# Reading an antibody interface with an Imm33 domain protein

Our starting design is an antibody Fv, a paired VH and VL, set against an Imm33 domain-containing immunity protein from Actinomycetes. Every structure and binding change described here is a computational prediction, not an experimental observation.

Target sequence: MSQYVEFIPKAGAAMTTHNVLNGAGRIKWMLRVPPKAPADNGWRIFSEIDTSEYLADTNNFEIVDYNELCGMEPALIGIWDLPIGSDLQMVIDEDGKHIFDTPTGRKIPLEEQYIPPQFRQ

Starting design: VH: QVQLVQSGAEVKKPGASVKVSCKASGYTFTNYYMNWVRQAPRQGLEWMGMIDPENGDTRYAQKFKDRVTMTRDTSTSTVYMELSSLRSEDTAVYYCARGLKGPSRGRLTYWGQGTLVTVSS VL: DIVMTQTPLSLSVTPGQPASISCRSSESLLGPYYIEKLYWYLHKPGQPPQLLIYLISTRASGVPDRFSGSGSGTDFTLKISRVEAEDVGVYYCMQSLEYPLTFGGGTKVEIK

Folding the sequences together gives this model.
Amino acid sequence: MSQYVEFIPKAGAAMTTHNVLNGAGRIKWMLRVPPKAPADNGWRIFSEIDTSEYLADTNNFEIVDYNELCGMEPALIGIWDLPIGSDLQMVIDEDGKHIFDTPTGRKIPLEEQYIPPQFRQ
Amino acid sequence: QVQLVQSGAEVKKPGASVKVSCKASGYTFTNYYMNWVRQAPRQGLEWMGMIDPENGDTRYAQKFKDRVTMTRDTSTSTVYMELSSLRSEDTAVYYCARGLKGPSRGRLTYWGQGTLVTVSS
Amino acid sequence: DIVMTQTPLSLSVTPGQPASISCRSSESLLGPYYIEKLYWYLHKPGQPPQLLIYLISTRASGVPDRFSGSGSGTDFTLKISRVEAEDVGVYYCMQSLEYPLTFGGGTKVEIK
């Protein structure tokens, strides 16, 4: 069986696209909206190749356990507790993966990012 | 720190063309869409179209598509909107407005100061 | 094109009193990923429009908490709990679910 890792207690589920899940596109955009159901954590995760037309089709989306997404892309751990209305993008360079606030272009520093309980002191 | 500075007011005769410029500063020019919105006297806001400064791709409202051309110059971080075959009903204040790329593209947070175009016979 | 209809066309409000502006879209603004793309802008005299509310209810930076947005589907409301003199201007709802981006007809708010 694949190993499930719970990075975040009670993280619930997010919505993402098939392009993210099948690896056709790298995760690029992350938006947090008001939850629509008890299990919905509000995160919406999109790939760099997701066009406006692709995003208009409900068949291109899936509901996924957030910790499973974090296992696929660990950068999603750090954004976990950013507030509803957060609008983020991921930029990858030689130093790694970085999270930026899309409206301002501000880099989200590591000290503002979520740290899982098992790594806290 | 984000700034959008538009060219000055213009007076034109019917049948002429006008080209309004919008110079951007304080952010990475190619990472955001540039929208154009106008307001005729005693009327509401009307979206005319947008340009992706990265590749020059445009999208125009159907009402304007035969008369409007949007271009950009990445070396000067400047977007241009040209409206041809002017009519008196084109008298309006024309705004550029920076839009986000990705799922939040309707979020127009920074606007230019506006350019009054007067079309008079 | 999605048509945005605002009511009322104008409001004359005693300072300190509440105001409420209604916006209706011709189609549901609930996108496939449960993002409702409804925005509110304020156009004050002599200034460019400014974003007040995005995604129905989230206040833009610097917007006072007397402004609140609500609604879902096709029916949306902007409320000002206590109108102040600086709130004078024309309020617009806007949708970005699909192109073209479309604004409501506007609601002019004045002080009595």

The prefixes H: and L: mark the antibody's heavy and light chains, and residues without a prefix belong to the target. Numbering runs sequentially along each chain and follows no antibody scheme.

CDR-L1 makes a broad, mostly nonpolar contact. L:Pro32 rests against Ala56, Asp57, Thr58 and Phe61, while L:Tyr33 lies among Phe46, Leu55 and Phe61 and hydrogen-bonds through its backbone to Arg44. L:Tyr34 meets Met15 and Lys36, L:Ile35 meets Leu31, Val33 and Arg44, and L:Glu36 forms a salt bridge with Lys36. Further along the chain, L:Tyr54 and L:Leu55 touch Gly85 and Leu31, respectively.

On the heavy side, H:Tyr32, H:Arg98 and H:Leu100 gather around the target loop carrying Thr102 and Pro103. H:Lys101 and H:Pro103 lean on Trp29, H:Ser104 hydrogen-bonds to Asp87, and H:Arg59 pairs with Glu53. This design is the current lead until a variant outranks it.

## Position 32 in CDR-L1 and CDR-H1

Round 1. What is the expected affinity change for the L:P32D variant?

Prediction: A decrease. Proline lays its compact ring against Ala56, Asp57, Thr58 and Phe61 and restricts the backbone of its own loop. Aspartate relaxes that restraint and could bring a negative charge close to Asp57. Either might hurt, but the variant has no reliable modelled placement in which to check.

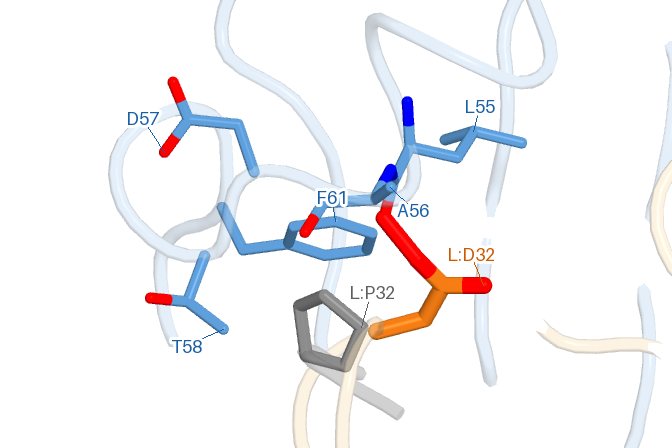
L:P32D near target Ala56, Asp57, Thr58 and Phe61, with the old side chain in gray, the new one in orange and target residues in blue. The close-ups each come from a single predicted structure, whose polar contacts are dashed; some don't hold up in repeat predictions, and the text doesn't count them.

Round 2. Claim: the L:P32W variant and the current lead are predicted to bind about equally. True or false?

Prediction: False; the variant binds worse. Tryptophan offers Phe61 plenty of nonpolar surface and carries no charge, so repulsion cannot explain both losses here. Its position is uncertain, but the missing proline ring is a plausible common cause.

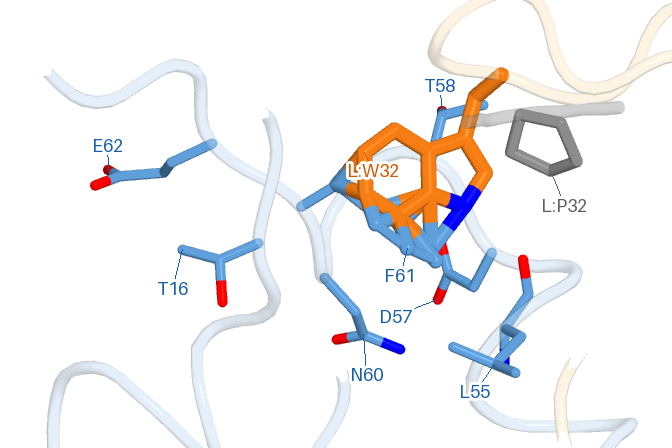
L:P32W with target Leu55, Asp57, Thr58 and Phe61.

Round 3. Does H:Y32T strengthen or weaken the modelled complex?

Prediction: It weakens it. This CDR-H1 tyrosine lies against Thr102 and hydrogen-bonds to that residue's backbone. Threonine also has a hydroxyl, but on a side chain probably too short to span the same gap. No dependable arrangement emerges for the variant.

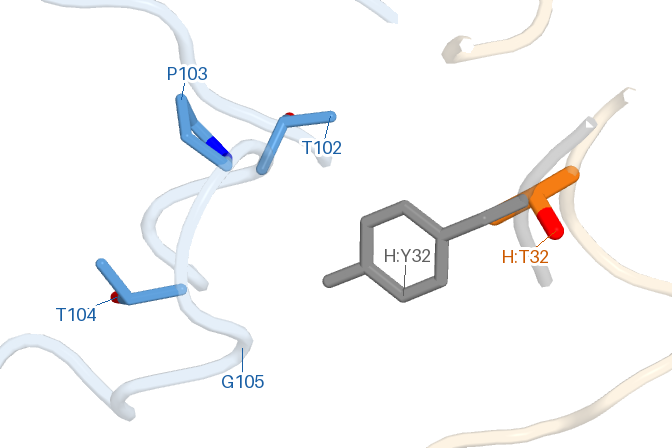
H:Y32T beside target Thr102, Pro103, Thr104 and Gly105.

Round 4. Where does the H:Y32H variant land relative to the current lead?

Prediction: Below it. Histidine keeps a flat ring and can form hydrogen bonds, yet it is shorter and more polar than tyrosine. With its contacts unresolved, we can only infer that a ring alone does not reproduce the fit against Thr102.

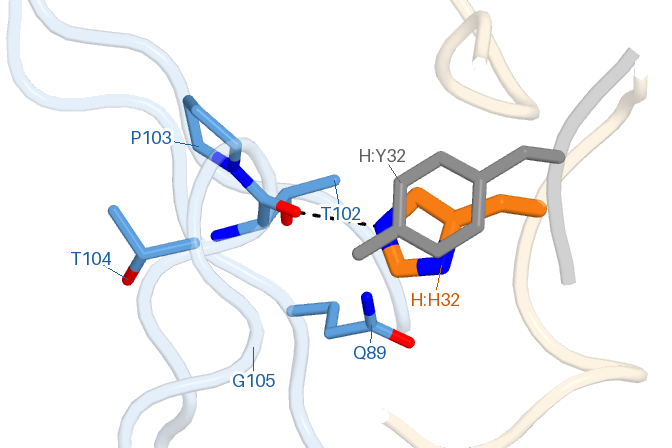
H:Y32H with target Gln89, Thr102, Pro103 and Gly105.

## The Thr102 loop and the Phe61 patch

Round 5. How is affinity expected to change with H:L100M?

Prediction: It falls. In CDR-H3, this leucine presses against Thr102 and Pro103. Methionine is similar in size and also nonpolar, but it is unbranched and more flexible, so it may cost more to hold in place. The model cannot place this variant with any certainty.

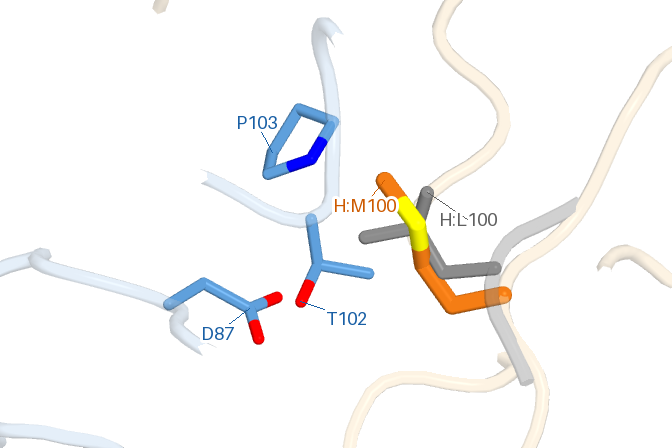
H:L100M with target Asp87, Thr102 and Pro103.

Round 6. Claim: L:P32Y leaves predicted binding about where it is. True or false?

Prediction: False; binding is worse. Tyrosine might in principle stack with Phe61, one of the proline's partners, but there is no trustworthy structure to show it doing so. As with tryptophan, an aromatic ring seems a poor trade for proline's compact shape and constrained backbone.

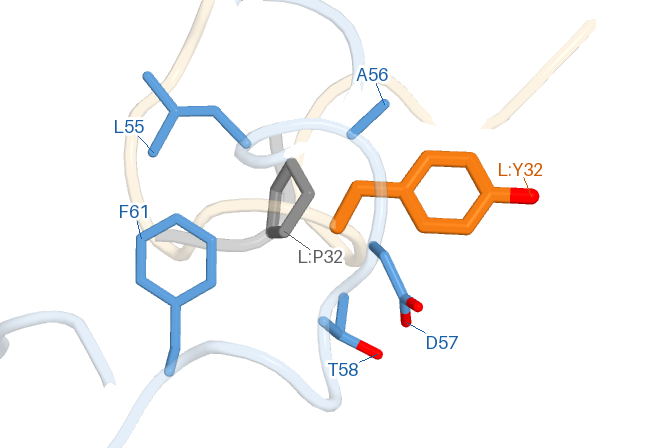
L:P32Y near target Ala56, Asp57, Thr58 and Phe61.

Round 7. Is the computed complex stronger or weaker with H:Y32N?

Prediction: Weaker. An asparagine amide can bond to a peptide backbone, but it has neither tyrosine's length nor its broad face. Although the new geometry is unsettled, all three replacements fit the idea that the Thr102 loop favors reach and packing together.

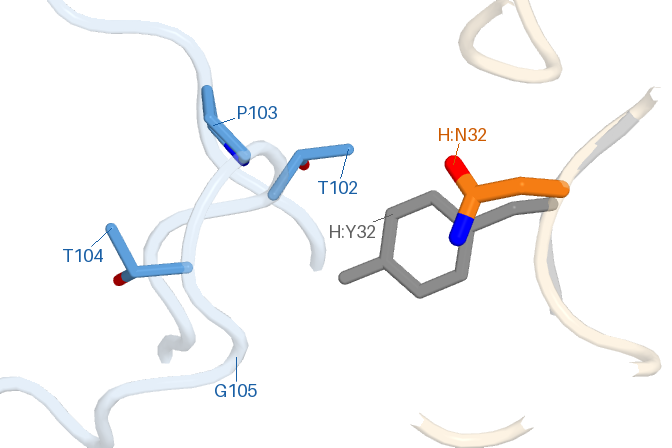
H:Y32N beside the target stretch from Thr102 to Gly105.

Round 8. Where does L:P32L rank against the current lead?

Prediction: Below it. Leucine preserves an aliphatic side chain where proline meets Ala56 and Phe61, yet it too yields no convincing bound arrangement. Charged, aromatic and aliphatic replacements all lose ground, which suggests that proline helps shape CDR-L1 as well as touching the target.

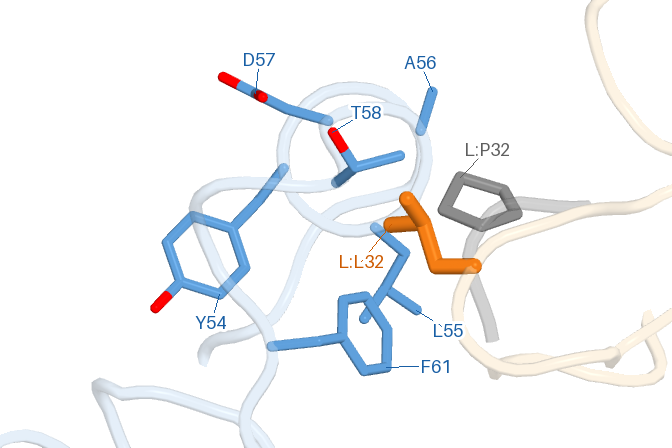
L:P32L with target Tyr54, Leu55, Ala56 and Phe61.

## The strand surface around Trp29, Gly85 and Asp87

Round 9. What affinity change should we expect from H:P103A?

Prediction: A decrease. This CDR-H3 proline sits against Trp29 and Phe46, and aromatic rings are good partners for proline's ring hydrogens. Alanine offers less surface and frees the backbone. Without a reliable structure for the variant, the two effects cannot be separated.

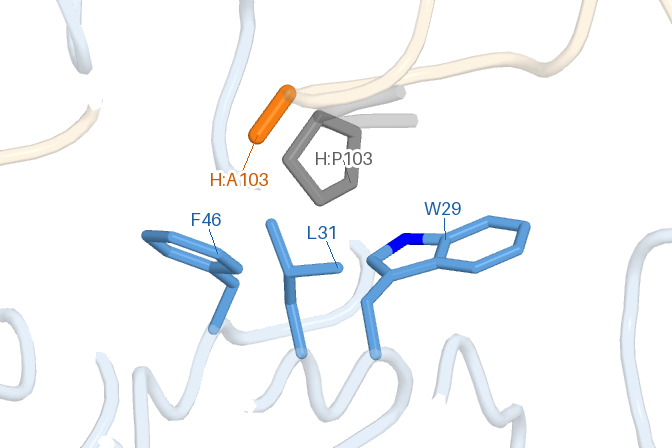
H:P103A with target Trp29, Leu31 and Phe46.

Round 10. Claim: the L:Y54F variant matches the current lead in computed binding. True or false?

Prediction: False; the variant binds worse. This framework tyrosine covers Gly85 and hydrogen-bonds to its backbone, which is easy to approach because glycine has no side chain. Phenylalanine lacks only the hydroxyl, making that bond the likely loss, though the variant's own contacts remain uncertain.

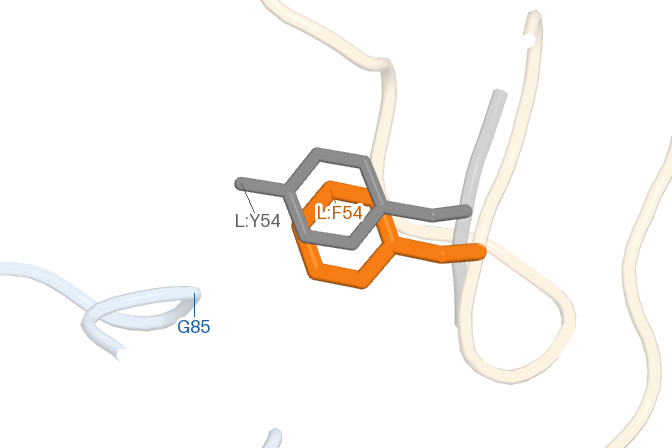
L:Y54F next to target Gly85.

Round 11. Does H:S104F strengthen or weaken the predicted complex?

Prediction: It weakens it. The small CDR-H3 serine donates a hydrogen bond to Asp87. Phenylalanine gives up that bond, and its wide, rigid ring may be unable to settle into any packing that compensates. The model offers no firm placement to confirm this.

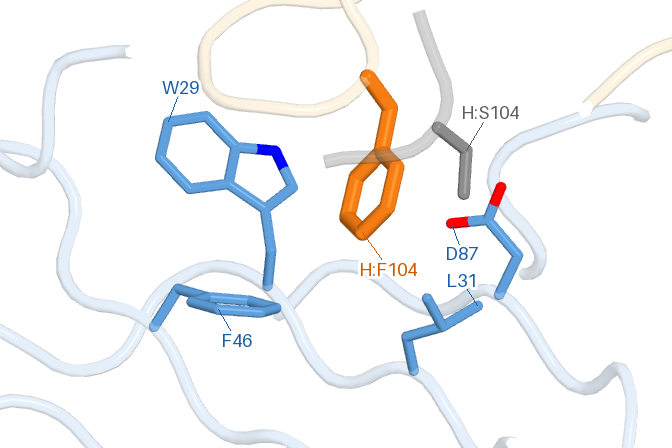
H:S104F among target Trp29, Leu31, Phe46 and Asp87.

Round 12. Where does H:L100W stand relative to the current lead?

Prediction: Below it. A bulky indole replaces the leucine that meets Thr102 and Pro103, and where it would lie is unclear. Since methionine also loses here, leucine's particular shape probably matters more than the amount of nonpolar surface. The starting design remains the current lead.

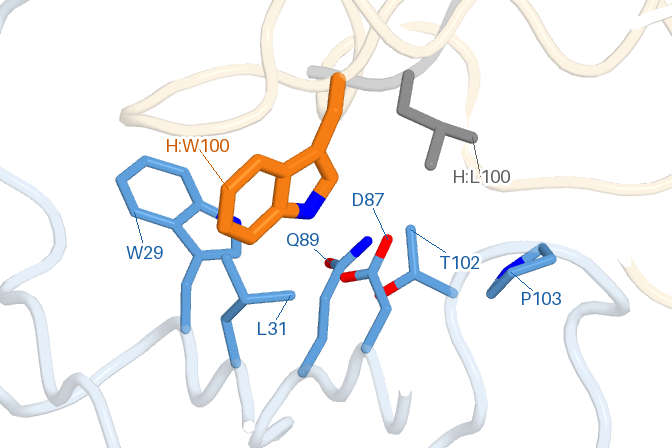
H:L100W with target Trp29, Asp87, Gln89, Thr102 and Pro103.

## CDR-L1 between Phe46, Leu55 and Phe61

Round 13. What is the expected affinity change for the L:Y33F variant?

Prediction: A large increase. Phenylalanine keeps the contacts with Phe46, Leu55 and Phe61 and the backbone hydrogen bond to Arg44, and it now also reaches the strand residues Met15, Thr16 and Thr17. Elsewhere, L:Leu55 gains contact with Val33, while H:Leu100 loses touch with Thr102, H:Lys101 with Trp29 and L:Pro32 with Asp57.

Compare round 10, where the same chemical change removes a hydroxyl that appears to have a partner. Here the tyrosine's only modelled hydrogen bond comes from its backbone. Burying an unpaired hydroxyl is costly, so removing it plausibly lets the ring seat more snugly. The L:Y33F variant becomes the current lead.

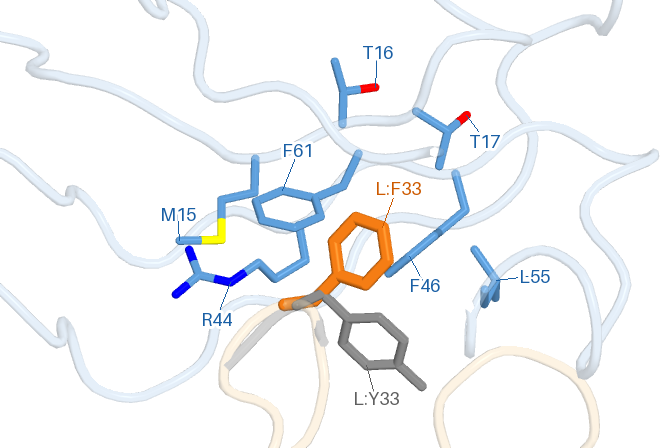
L:Y33F among target Met15, Thr16, Thr17, Arg44, Phe46, Leu55 and Phe61.

## CDR-H3 and CDR-L2 along Ile84 to Asp87

Round 14. Claim: adding H:S104M to the current lead makes little difference to predicted binding. True or false?

Prediction: False; the variant binds better. Serine's hydrogen bond to Asp87 gives way to methionine lying against both Leu31 and Asp87. Nearby, H:Arg107 loses a salt bridge with Asp87 and gains contact with target Pro103.

The polar bond at this position is evidently replaceable. A slender, flexible methionine can presumably reach Leu31 in a way that the stiff phenylalanine of round 11 cannot, although the two are tried on different leads. H:S104M is carried forward.

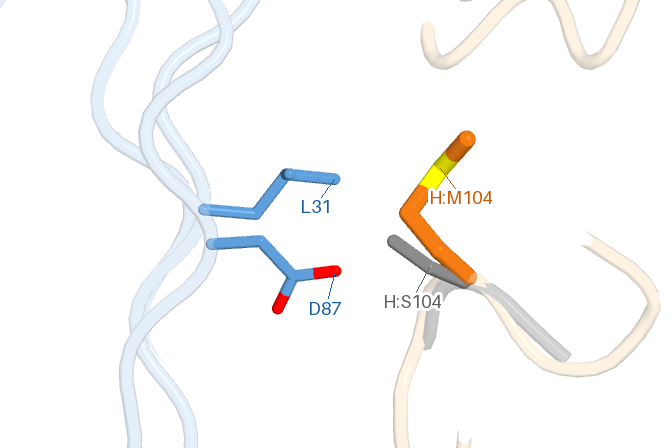
H:S104M with target Leu31 and Asp87.

Round 15. Does L:T58V tighten or loosen the modelled complex?

Prediction: It tightens it. The CDR-L2 threonine only grazes Ile84 and Gly85, whereas valine settles against both, and L:Leu55 picks up a contact with Pro34. Valine has nearly the same shape, with a methyl in place of the hydroxyl, and that probably suits the hydrocarbon side chain of Ile84. The current lead now carries L:Y33F + H:S104M + L:T58V.

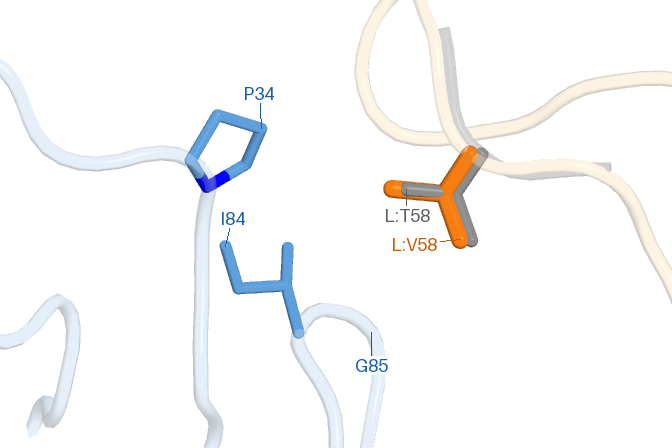
L:T58V with target Pro34, Ile84 and Gly85.

## CDR-H3 facing the Ser52 helix and the Pro103 loop

Round 16. Where does the H:G102L variant land relative to the current lead?

Prediction: Far below it. Glycine makes only a glancing contact with Trp29, while leucine reaches the helical residues Ser52 and Leu55. Its neighbors, however, lose contacts: H:Pro103 comes away from Trp29, H:Met104 leaves Asp87, and H:Arg105 drops a hydrogen bond to Ser52.

Glycine takes little room and allows backbone angles that other residues resist, so it may be what lets this stretch of the loop lie against the target. The glycine stays.

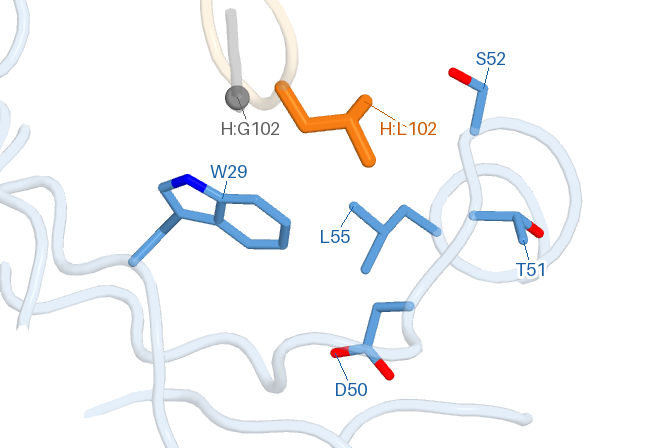
H:G102L with target Trp29, Ser52 and Leu55.

Round 17. What happens to the expected affinity with H:R98Y?

Prediction: Nothing to speak of. Arginine hydrogen-bonds to the backbone of target Pro103, and tyrosine does the same. Both are long side chains ending in a donor, which suggests that reaching the backbone matters more here than positive charge. The substitution is not carried forward.

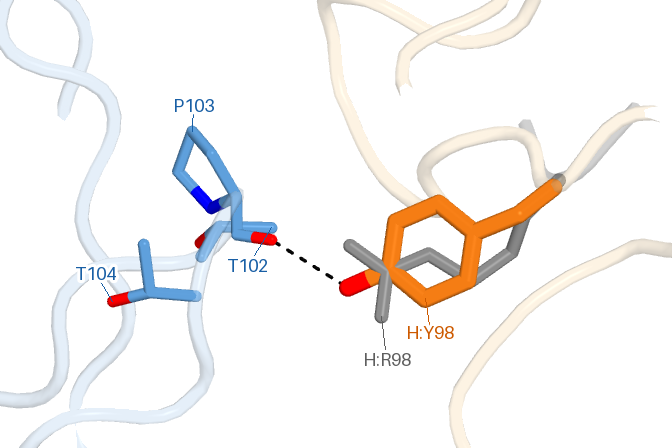
H:R98Y beside target Thr102, Pro103 and Thr104.

## The interface as a whole

The best design in the series is L:Y33F + H:S104M + L:T58V. It is predicted to bind far better than the starting design, and its interface is modelled with confidence.

Final design: VH: QVQLVQSGAEVKKPGASVKVSCKASGYTFTNYYMNWVRQAPRQGLEWMGMIDPENGDTRYAQKFKDRVTMTRDTSTSTVYMELSSLRSEDTAVYYCARGLKGPMRGRLTYWGQGTLVTVSS VL: DIVMTQTPLSLSVTPGQPASISCRSSESLLGPFYIEKLYWYLHKPGQPPQLLIYLISVRASGVPDRFSGSGSGTDFTLKISRVEAEDVGVYYCMQSLEYPLTFGGGTKVEIK

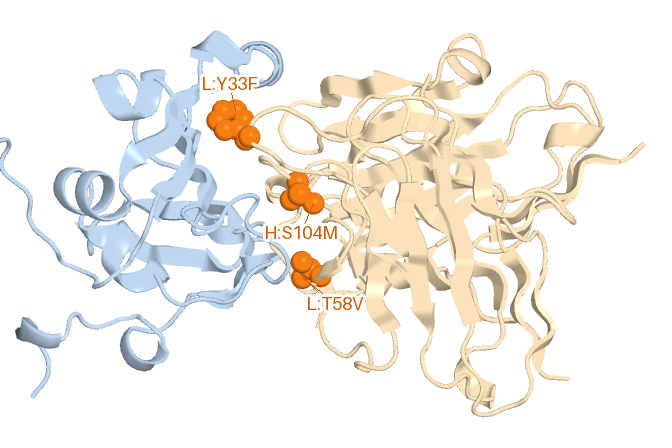
The whole final complex, with the target in pale blue, the binder in pale orange and the side chains of L:Y33F + H:S104M + L:T58V as orange spheres.

So what does this target want from a binder? In the light chain, the predictions favor a nonpolar aromatic ring, L:Phe33, among Met15, Phe46, Leu55 and Phe61, with the compact L:Pro32 beside it. They also favor the small hydrophobic L:Val58 against Ile84 and the hydroxyl of L:Tyr54 at the Gly85 backbone. L:Tyr34, L:Ile35 and the salt bridge from L:Glu36 to Lys36 appear in both the starting and final models, though no round tests them.

In the heavy chain, the predictions favor H:Tyr32 and the branched H:Leu100 at the Thr102 loop, along with a long hydrogen-bond donor at H:98, either arginine or tyrosine. Across Trp29, Leu31 and Phe46, they favor the run of H:Gly102, H:Pro103 and H:Met104: a minimal residue, a rigid ring and a flexible nonpolar chain.

The changes to avoid, by these predictions, are replacing either of those prolines, shortening H:Tyr32, reshaping H:Leu100, and putting bulk at H:102 or a rigid aromatic ring at H:104. Overall, they favor keeping polar groups that reach the target's backbone and using nonpolar ones where they add packing without disturbing the loop that carries them.